Target, thioredoxin from Mobiluncus: MAVQVVTQENMASAMSDNDIVVLEFWASWCAPCRLFTPVYEQASIRNPDVYFGTVNTEEQKSLVSAAGIVSIPTLMIFRQSILVFREAGLLQGTQLDELLHQVRNLDMAQVSANRGVAAS

Starting nanobody: EVQLVESGGGLVQPGGSLTLSCAASGFNFGLRIMAWYRQAPGKKRELVAGITPVGRTIYMDSVKGRFTISRDNAKNSVYLQMNSLRAEDTAVYYCATYDGSKGGEPAFTGTPDLWGQGTLVTVSS

Predicted starting complex, target first:
């Protein structure tokens, strides 16, 4: 799947329609974000079953605030709409591939149970 | 069912070396943030070193250059190589973990989800 632009308007459908969602938070002034662009695009090609989204932090202030983003680039990975990974800074393509391997192997029944209890 | 078991503590002379190990079971280790903490007698537990799922590390200032944290995802293990040990490194060392969703800045914020039982390191002549 090609890299998708994520906004306030399409975030909910992106989450509900896809098993795994990766979000990159970026801005045009961010030099490390520009270095990450080709890595992210190549990862989307290698992982066509995964939704790869980008969030422009200058345009999507409500999404940035809701996600608690304080630096960029920041990568977030969701499985079945549950946040399972976040980290700021550049990643290598091999690191992203390994993260997705780990995400695909999660026991989501256990993850859901733990988060349900913690959410109260 | 989720467990962290430390090993490798002991008595060592100043300037000596030890390697601590922490074996993890009962969770997806590869997405966990792993850390070593220590608690000296009469002091608060403090973060010594941490390592993220992607291998980024942090260290407290007093151990930089002397201690190295590493992980082996195939063995579900995290390690702390301690070199050039000093008397002030004497403490109980704890392995600890955070959910990978707790990454970001500042790194290692909040309280770990789970702790090991600890392993004692004594640095004395």
């Amino acid at each position: 799947m090609a890299v998708q632009v994520v906004t306030q308007e399409n975030m909910a459908s992106a989450m509900s329609d896809n098993d795994i969602v990766v979000l990159e938070f970026w801005a045009s002034w961010c030099a490390p974000c520009r270095l990450f662009t080709p890595v992210y695009e190549q990862a989307s090609i290698r992982n066509p079953d995964v939704y790869f989204g980008t969030v422009n932090t200058e345009e999507q202030k409500s999404l940035v605030s809701a996600a608690g983003i304080v630096s960029i680039p920041t990568l977030m990975i969701f499985r079945q709409s549950i946040l399972v990974f976040r980290e700021a800074g550049l990643l290598q393509g091999t690191q992203l591939d390994e993260l997705l391997h780990q995400v695909r192997n999660l026991d989501m029944a256990q993850v859901s149970a733990n988060r349900g209890v913690a959410a109260s | 069912e989720v467990q962290l078991v430390e090993s490798g503590g002991g008595l060592v002379q100043p300037g000596g070396s030890l390697t601590l190990s922490c074996a993890a079971s009962g969770f997806n280790f590869g997405l966990r943030i792993m850390a070593w903490y220590r608690q000296a007698p009469g002091k608060k537990r403090e973060l010594v070193a941490g390592i993220t799922p992607v291998g980024r590390t942090i260290y407290m200032d007093s151990v930089k250059g002397r201690f190295t944290i590493s992980r082996d995802n195939a063995k579900n293990s995290v390690y702390l190589q301690m070199n050039s040990l000093r008397a002030e490194d004497t403490a109980v060392y704890y392995c600890a973990t955070y959910d990978g969703s707790k990454g970001g800045e500042p790194a290692f914020t909040g309280t770990p989800d789970l702790w090991g039982q600890g392993t004692l390191v004594t640095v004395s002549s």

The site centred on a target strand, Leu83 to Ala88, and a helix bearing Leu99, Gln102 and Val103. The nanobody's CDR1 loop met the helix, CDR2 covered target Phe85 and Glu87, and CDR3 lay against the strand. Numbering is sequential along each chain, and all substitutions were in the binder. Structures and effects on binding were computed with a model, not measured.

## Candidate 1

Leucine 31 to tyrosine was paired with serine 101 to tyrosine. Leu31 had rested against target Gln102, Val103 and Leu106, and Ser101 against target Leu83 and Val84. The pair was predicted to impair binding severely. No reliable complex emerged, perhaps because one or both rings were too bulky.

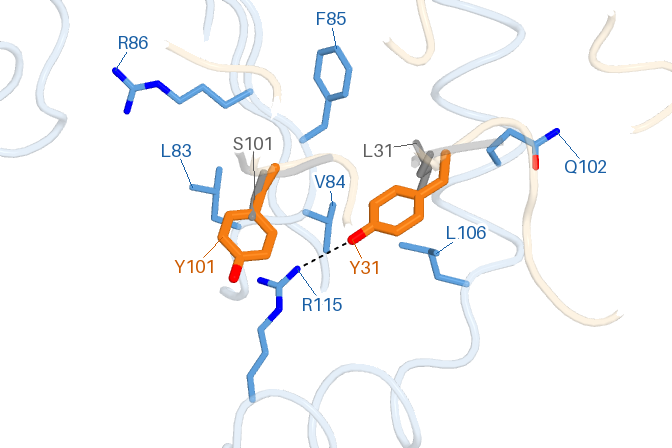
Leucine 31 and serine 101 to tyrosine (old side chains gray, new orange), with target Leu83, Val84, Gln102 and Leu106 (blue). Each close-up shows one of several predicted models, with close polar atoms joined by dashes; some don't hold up in repeat predictions, and the text doesn't count them.

## Candidate 2

Glycine 30 to asparagine accompanied proline 53 to valine. Gly30 had grazed target Gln102, while Pro53 lay on target Phe85. This candidate was predicted to bind better and became the working design. Asn30 packed against and hydrogen-bonded to Gln102, and Val53 stayed on Phe85. Binder Gly104 gained a backbone hydrogen bond with target Arg86, although binder Arg56 left target Gly89. The added amide or the release of proline's backbone constraint may have helped.

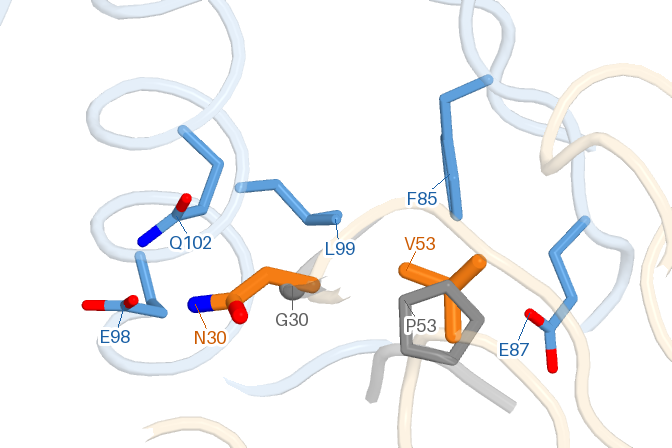
Glycine 30 to asparagine and proline 53 to valine, with target Gln102 and Phe85.

## Candidate 3

Asparagine 28 to threonine altered a contact with target Leu106, and proline 106 to arginine altered a CDR3 residue with no steady partner. Together they were expected to hurt greatly. Thr28 still touched Leu106 and Arg106 found no lasting contact. Binder Val54 exchanged target Leu99 for Glu87, and binder Gly100 lost its backbone bond to target Arg86, suggesting a disturbed fit along the strand.

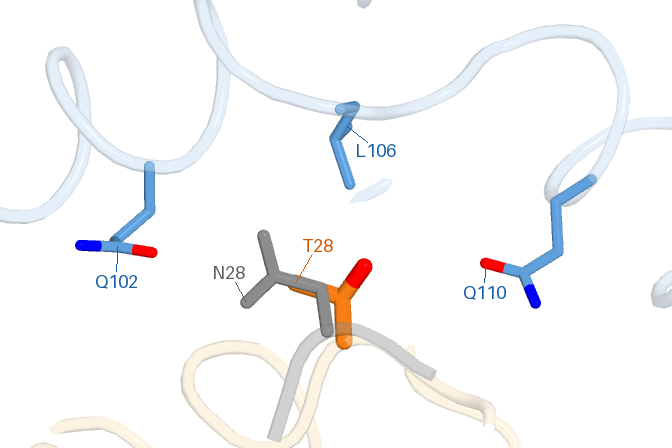
Asparagine 28 to threonine, with target Gln102, Leu106 and Gln110.

## Candidate 4

Leucine 31 to proline and serine 101 to lysine replaced the residues lying on target Gln102, Val103 and Leu106, and on Leu83 and Val84, respectively. Predicted binding was far worse, with no dependable placement of the nanobody. Proline may have distorted CDR1, or lysine's charge may have suited the hydrophobic strand residues poorly.

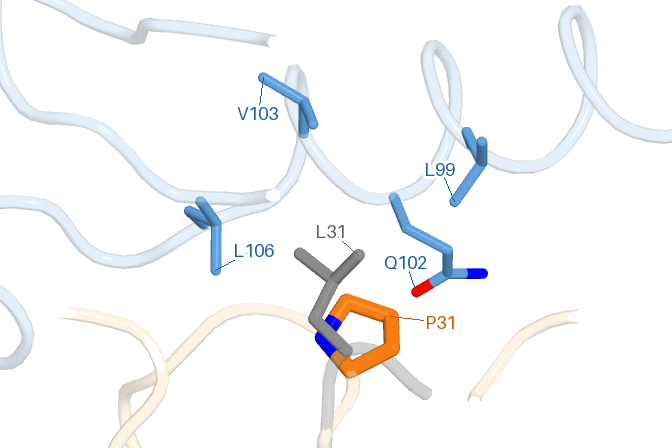
Leucine 31 to proline, laid onto the earlier pose, with target Gln102, Val103 and Leu106.

## Candidate 5

Glycine 26 to leucine came with glycine 104 to lysine. The glycine backbones had hydrogen-bonded to target Gln110 and Arg86, respectively. The substitutions were predicted to impair binding. Both bonds disappeared, as did binder Asp99's salt bridge to target Arg115 and binder Asn28's contact with target Leu106, though binder Phe27 reached target Val111. Side chains here may have disfavoured backbone shapes that glycine allowed.

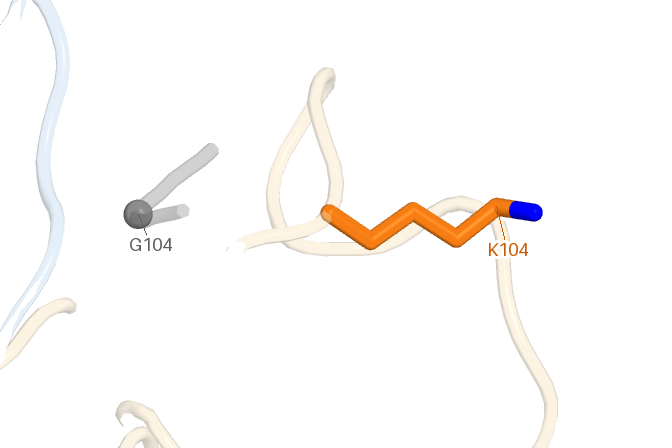
Glycine 104 to lysine, with the old binder laid onto the new pose.

## Candidate 6

Valine 54 to leucine was combined with proline 106 to arginine. Val54 had sat among target Phe85, Leu91 and Leu99; Pro106 had no stable contact. The pair was predicted to improve binding and was carried forward. Leu54 touched target Phe85, Glu87 and Leu91, its backbone bonding to Glu87. Arg106 hydrogen-bonded to the backbone of target Gly68, despite lying near the like-charged target Arg86. Either that bond or fuller packing by leucine could have contributed.

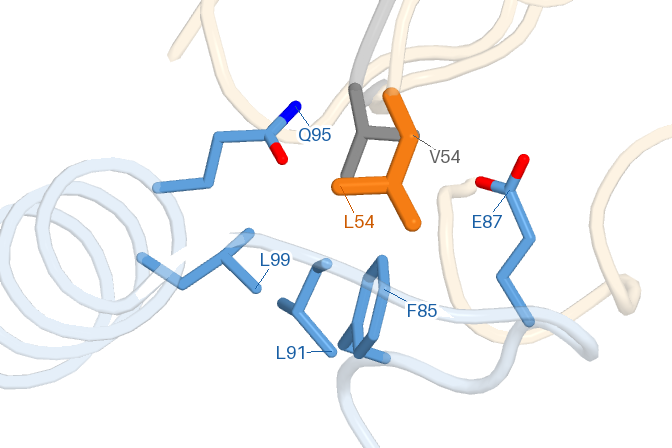
Valine 54 to leucine, with target Phe85, Glu87 and Leu91.

## Candidate 7

Asparagine 30 to histidine changed the residue against target Gln102, and arginine 106 to aspartate changed the one bonded to target Gly68. This candidate was predicted to bind worse. His30 packed against Gln102 and hydrogen-bonded to it, but Asp106 only brushed target Val70. Losing the Gly68 bond was an incomplete explanation, since a repulsion went with it and histidine may have had its own cost.

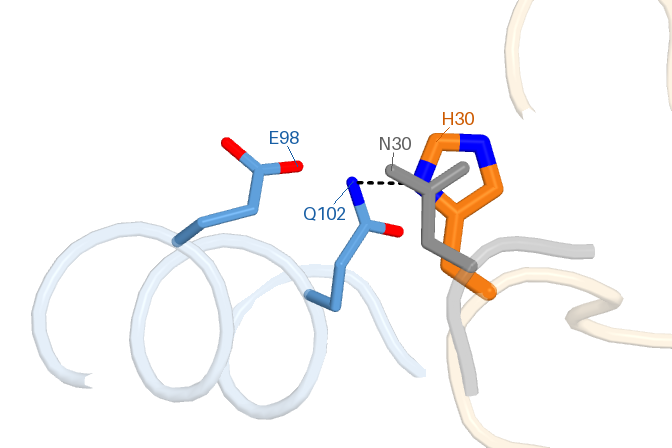
Asparagine 30 to histidine, with target Glu98 and Gln102.

## Candidate 8

Leucine 54 to valine was joined by lysine 102 to glycine. Leu54 had covered target Phe85, Glu87 and Leu91, whereas Lys102 scarcely reached target Arg86. The combination was expected to hurt substantially. Val54 kept the same partners, and Gly102 skimmed Phe85 and Arg86. The contacts did not explain the loss, though looser packing or a floppier CDR3 was possible.

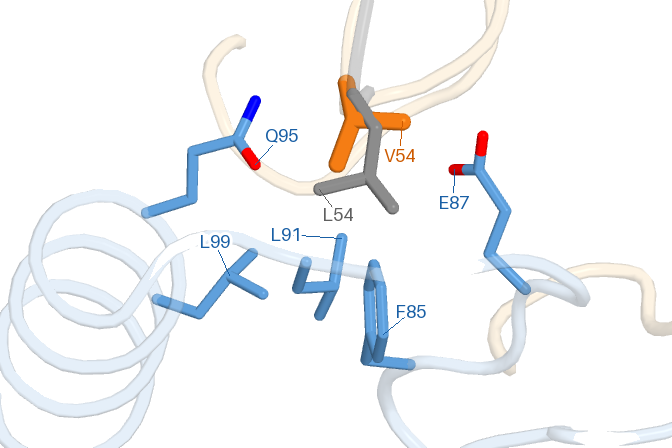
Leucine 54 to valine, with target Phe85, Glu87 and Leu91.

## Candidate 9

Leucine 54 to valine recurred, now with serine 101 to threonine. Ser101 had touched target Leu83 and Val84 and hydrogen-bonded to target Arg115. The model predicted much worse binding. Thr101 lost that bond, and Val54's backbone bond moved from target Glu87 to Gln95. New CDR3 bonds to the backbones of target Arg86 and Val70 evidently did not compensate. Two losses involving valine suggested a preference for leucine without isolating it.

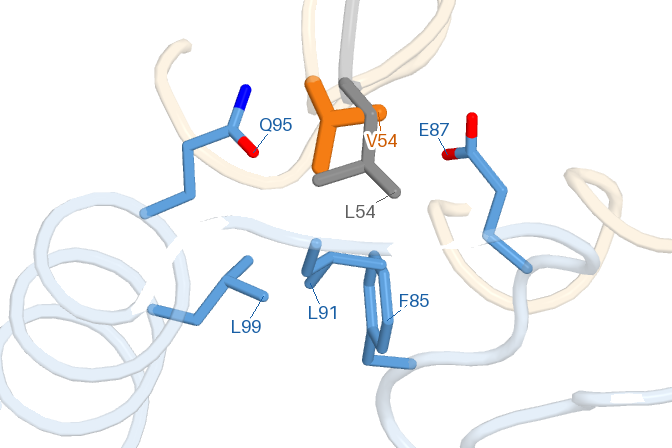
Leucine 54 to valine, with target Phe85, Glu87 and Gln95.

## Candidate 10

Valine 53 to proline and arginine 106 to proline restored two starting residues, at positions contacting target Phe85 and Gly68, respectively. They were predicted to impair binding markedly. Pro53 still met Phe85, while Pro106 exchanged the Gly68 bond for packing against target Val70. Proline's rigidity may have constrained either loop unfavourably.

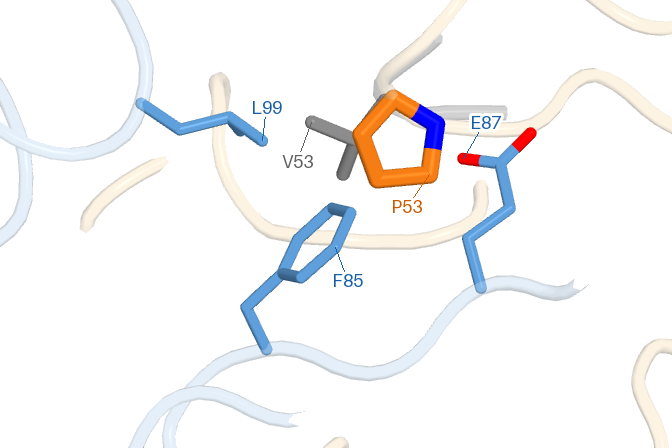
Valine 53 to proline, with target Phe85, Glu87 and Leu99.

## Candidate 11

Arginine 106 to glutamine was paired with glycine 110 to glutamine. Arg106 had bonded to target Gly68 near target Arg86; Gly110 had no steady partner. The substitutions were expected to help, and both entered the working design. Gln106 only grazed target Val70 and Arg86, and binder Gln110 made no lasting contact. Relief of charge repulsion plausibly outweighed the lost bond, although position 110 could have acted indirectly.

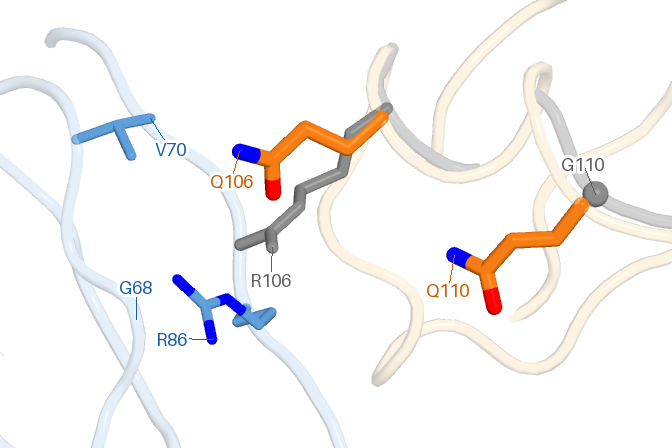
Arginine 106 and glycine 110 to glutamine, with target Gly68, Val70 and Arg86.

## Candidate 12

Asparagine 30 to histidine, beside target Gln102, was tried with glycine 103 to glutamine, at a position that had lightly touched target Arg86. The candidate was predicted to bind far worse. His30 bonded to Gln102, while Gln103 bonded to target Val84's backbone and lay against Phe85 and Arg86. However, binder Arg56, Asp99 and Gly100 lost their respective links to target Leu90, Arg115 and Arg86. The new contacts apparently displaced more valuable ones.

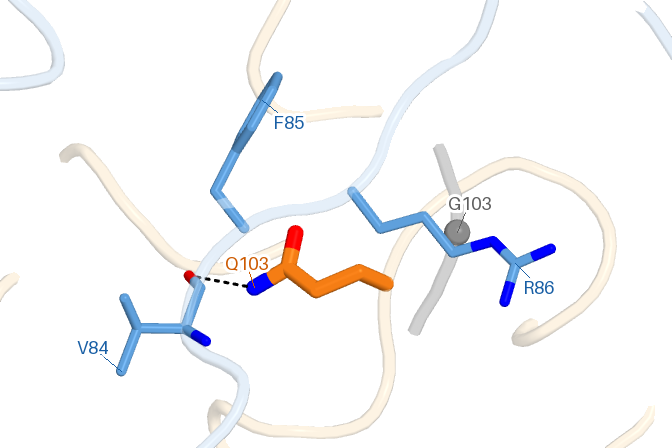
Glycine 103 to glutamine, with target Val84, Phe85 and Arg86.

## Candidate 13

Glycine 26 to serine and glycine 104 to aspartate revisited the backbones bonded to target Gln110 and Arg86. A large impairment of binding was predicted. Both bonds vanished, as they had with leucine and lysine, suggesting that at least one position depended on glycine's conformational freedom.

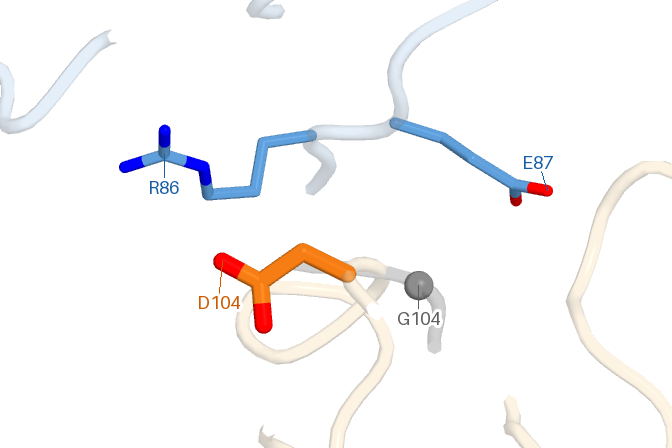
Glycine 104 to aspartate, with target Arg86 and Glu87.

## Candidate 14

Asparagine 30 to leucine accompanied leucine 31 to lysine. Both old residues had touched target Gln102, and Leu31 also target Val103 and Leu106. The pair was expected to hurt severely, and the modelled arrangement was uncertain. Every candidate replacing Leu31 had ended this way, implicating its hydrophobic fit, though it was never changed alone.

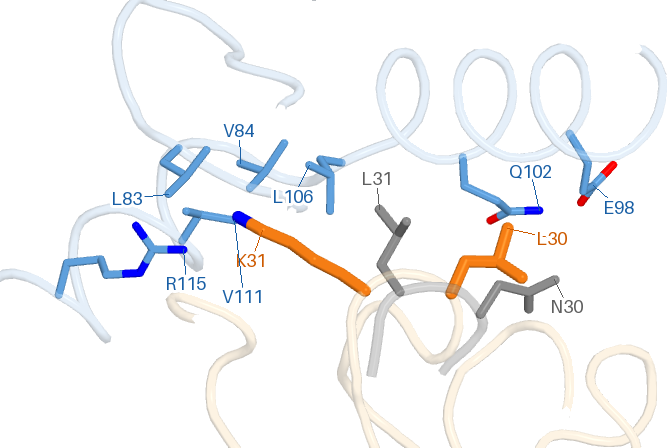
Asparagine 30 to leucine and leucine 31 to lysine, laid onto the earlier pose, with target Gln102 and Leu106.

## Candidate 15

Threonine 52 to glutamate was combined with glycine 103 to tryptophan. Thr52 had packed against and hydrogen-bonded to target Glu87, while Gly103 skimmed target Arg86. Binding was predicted to be much worse, and no trustworthy complex resulted. Glutamate may have repelled Glu87, or tryptophan may have crowded the strand.

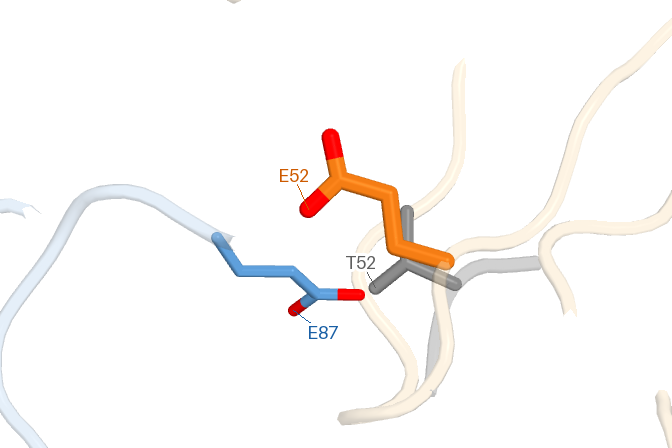
Threonine 52 to glutamate, with target Glu87.

## The resulting design

The best design was candidate 11: EVQLVESGGGLVQPGGSLTLSCAASGFNFNLRIMAWYRQAPGKKRELVAGITVLGRTIYMDSVKGRFTISRDNAKNSVYLQMNSLRAEDTAVYYCATYDGSKGGEQAFTQTPDLWGQGTLVTVSS

It carried Asn30, Val53, Leu54, Gln106 and Gln110, and was predicted to bind far better than the starting nanobody, through a confidently modelled interface.

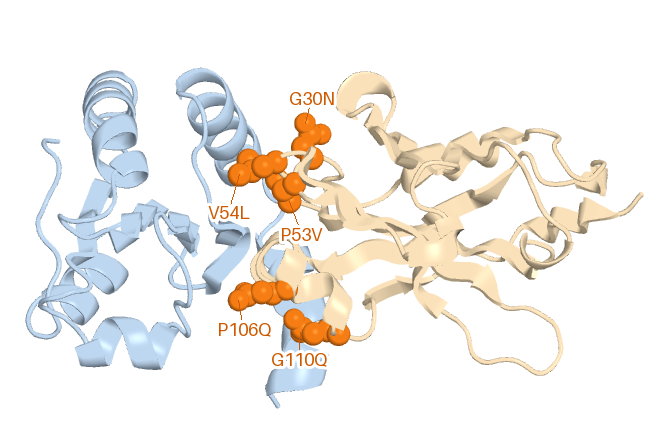
The final complex, with target pale blue, binder pale orange and side chains differing from the start as orange spheres.

Because substitutions came in pairs, individual preferences remained inferences. The predictions favoured aliphatic side chains on two patches: binder Leu31 against target Val103 and Leu106, and binder Val53 and Leu54 around target Phe85. They also favoured retaining matched polar groups, with binder Asn28 and Asn30 at target Gln102, binder Thr52 and Arg56 at target Glu87, and binder Asp99 and Ser101 at target Arg115.

Glycine appeared to suit binder positions 26, 100 and 104, whose backbones bonded to target Gln110 or Arg86, and neutral glutamine appeared to suit position 106. The predictions disfavoured candidates that replaced binder Leu31, enlarged positions 26, 101, 103 or 104, or set an acid opposite target Glu87.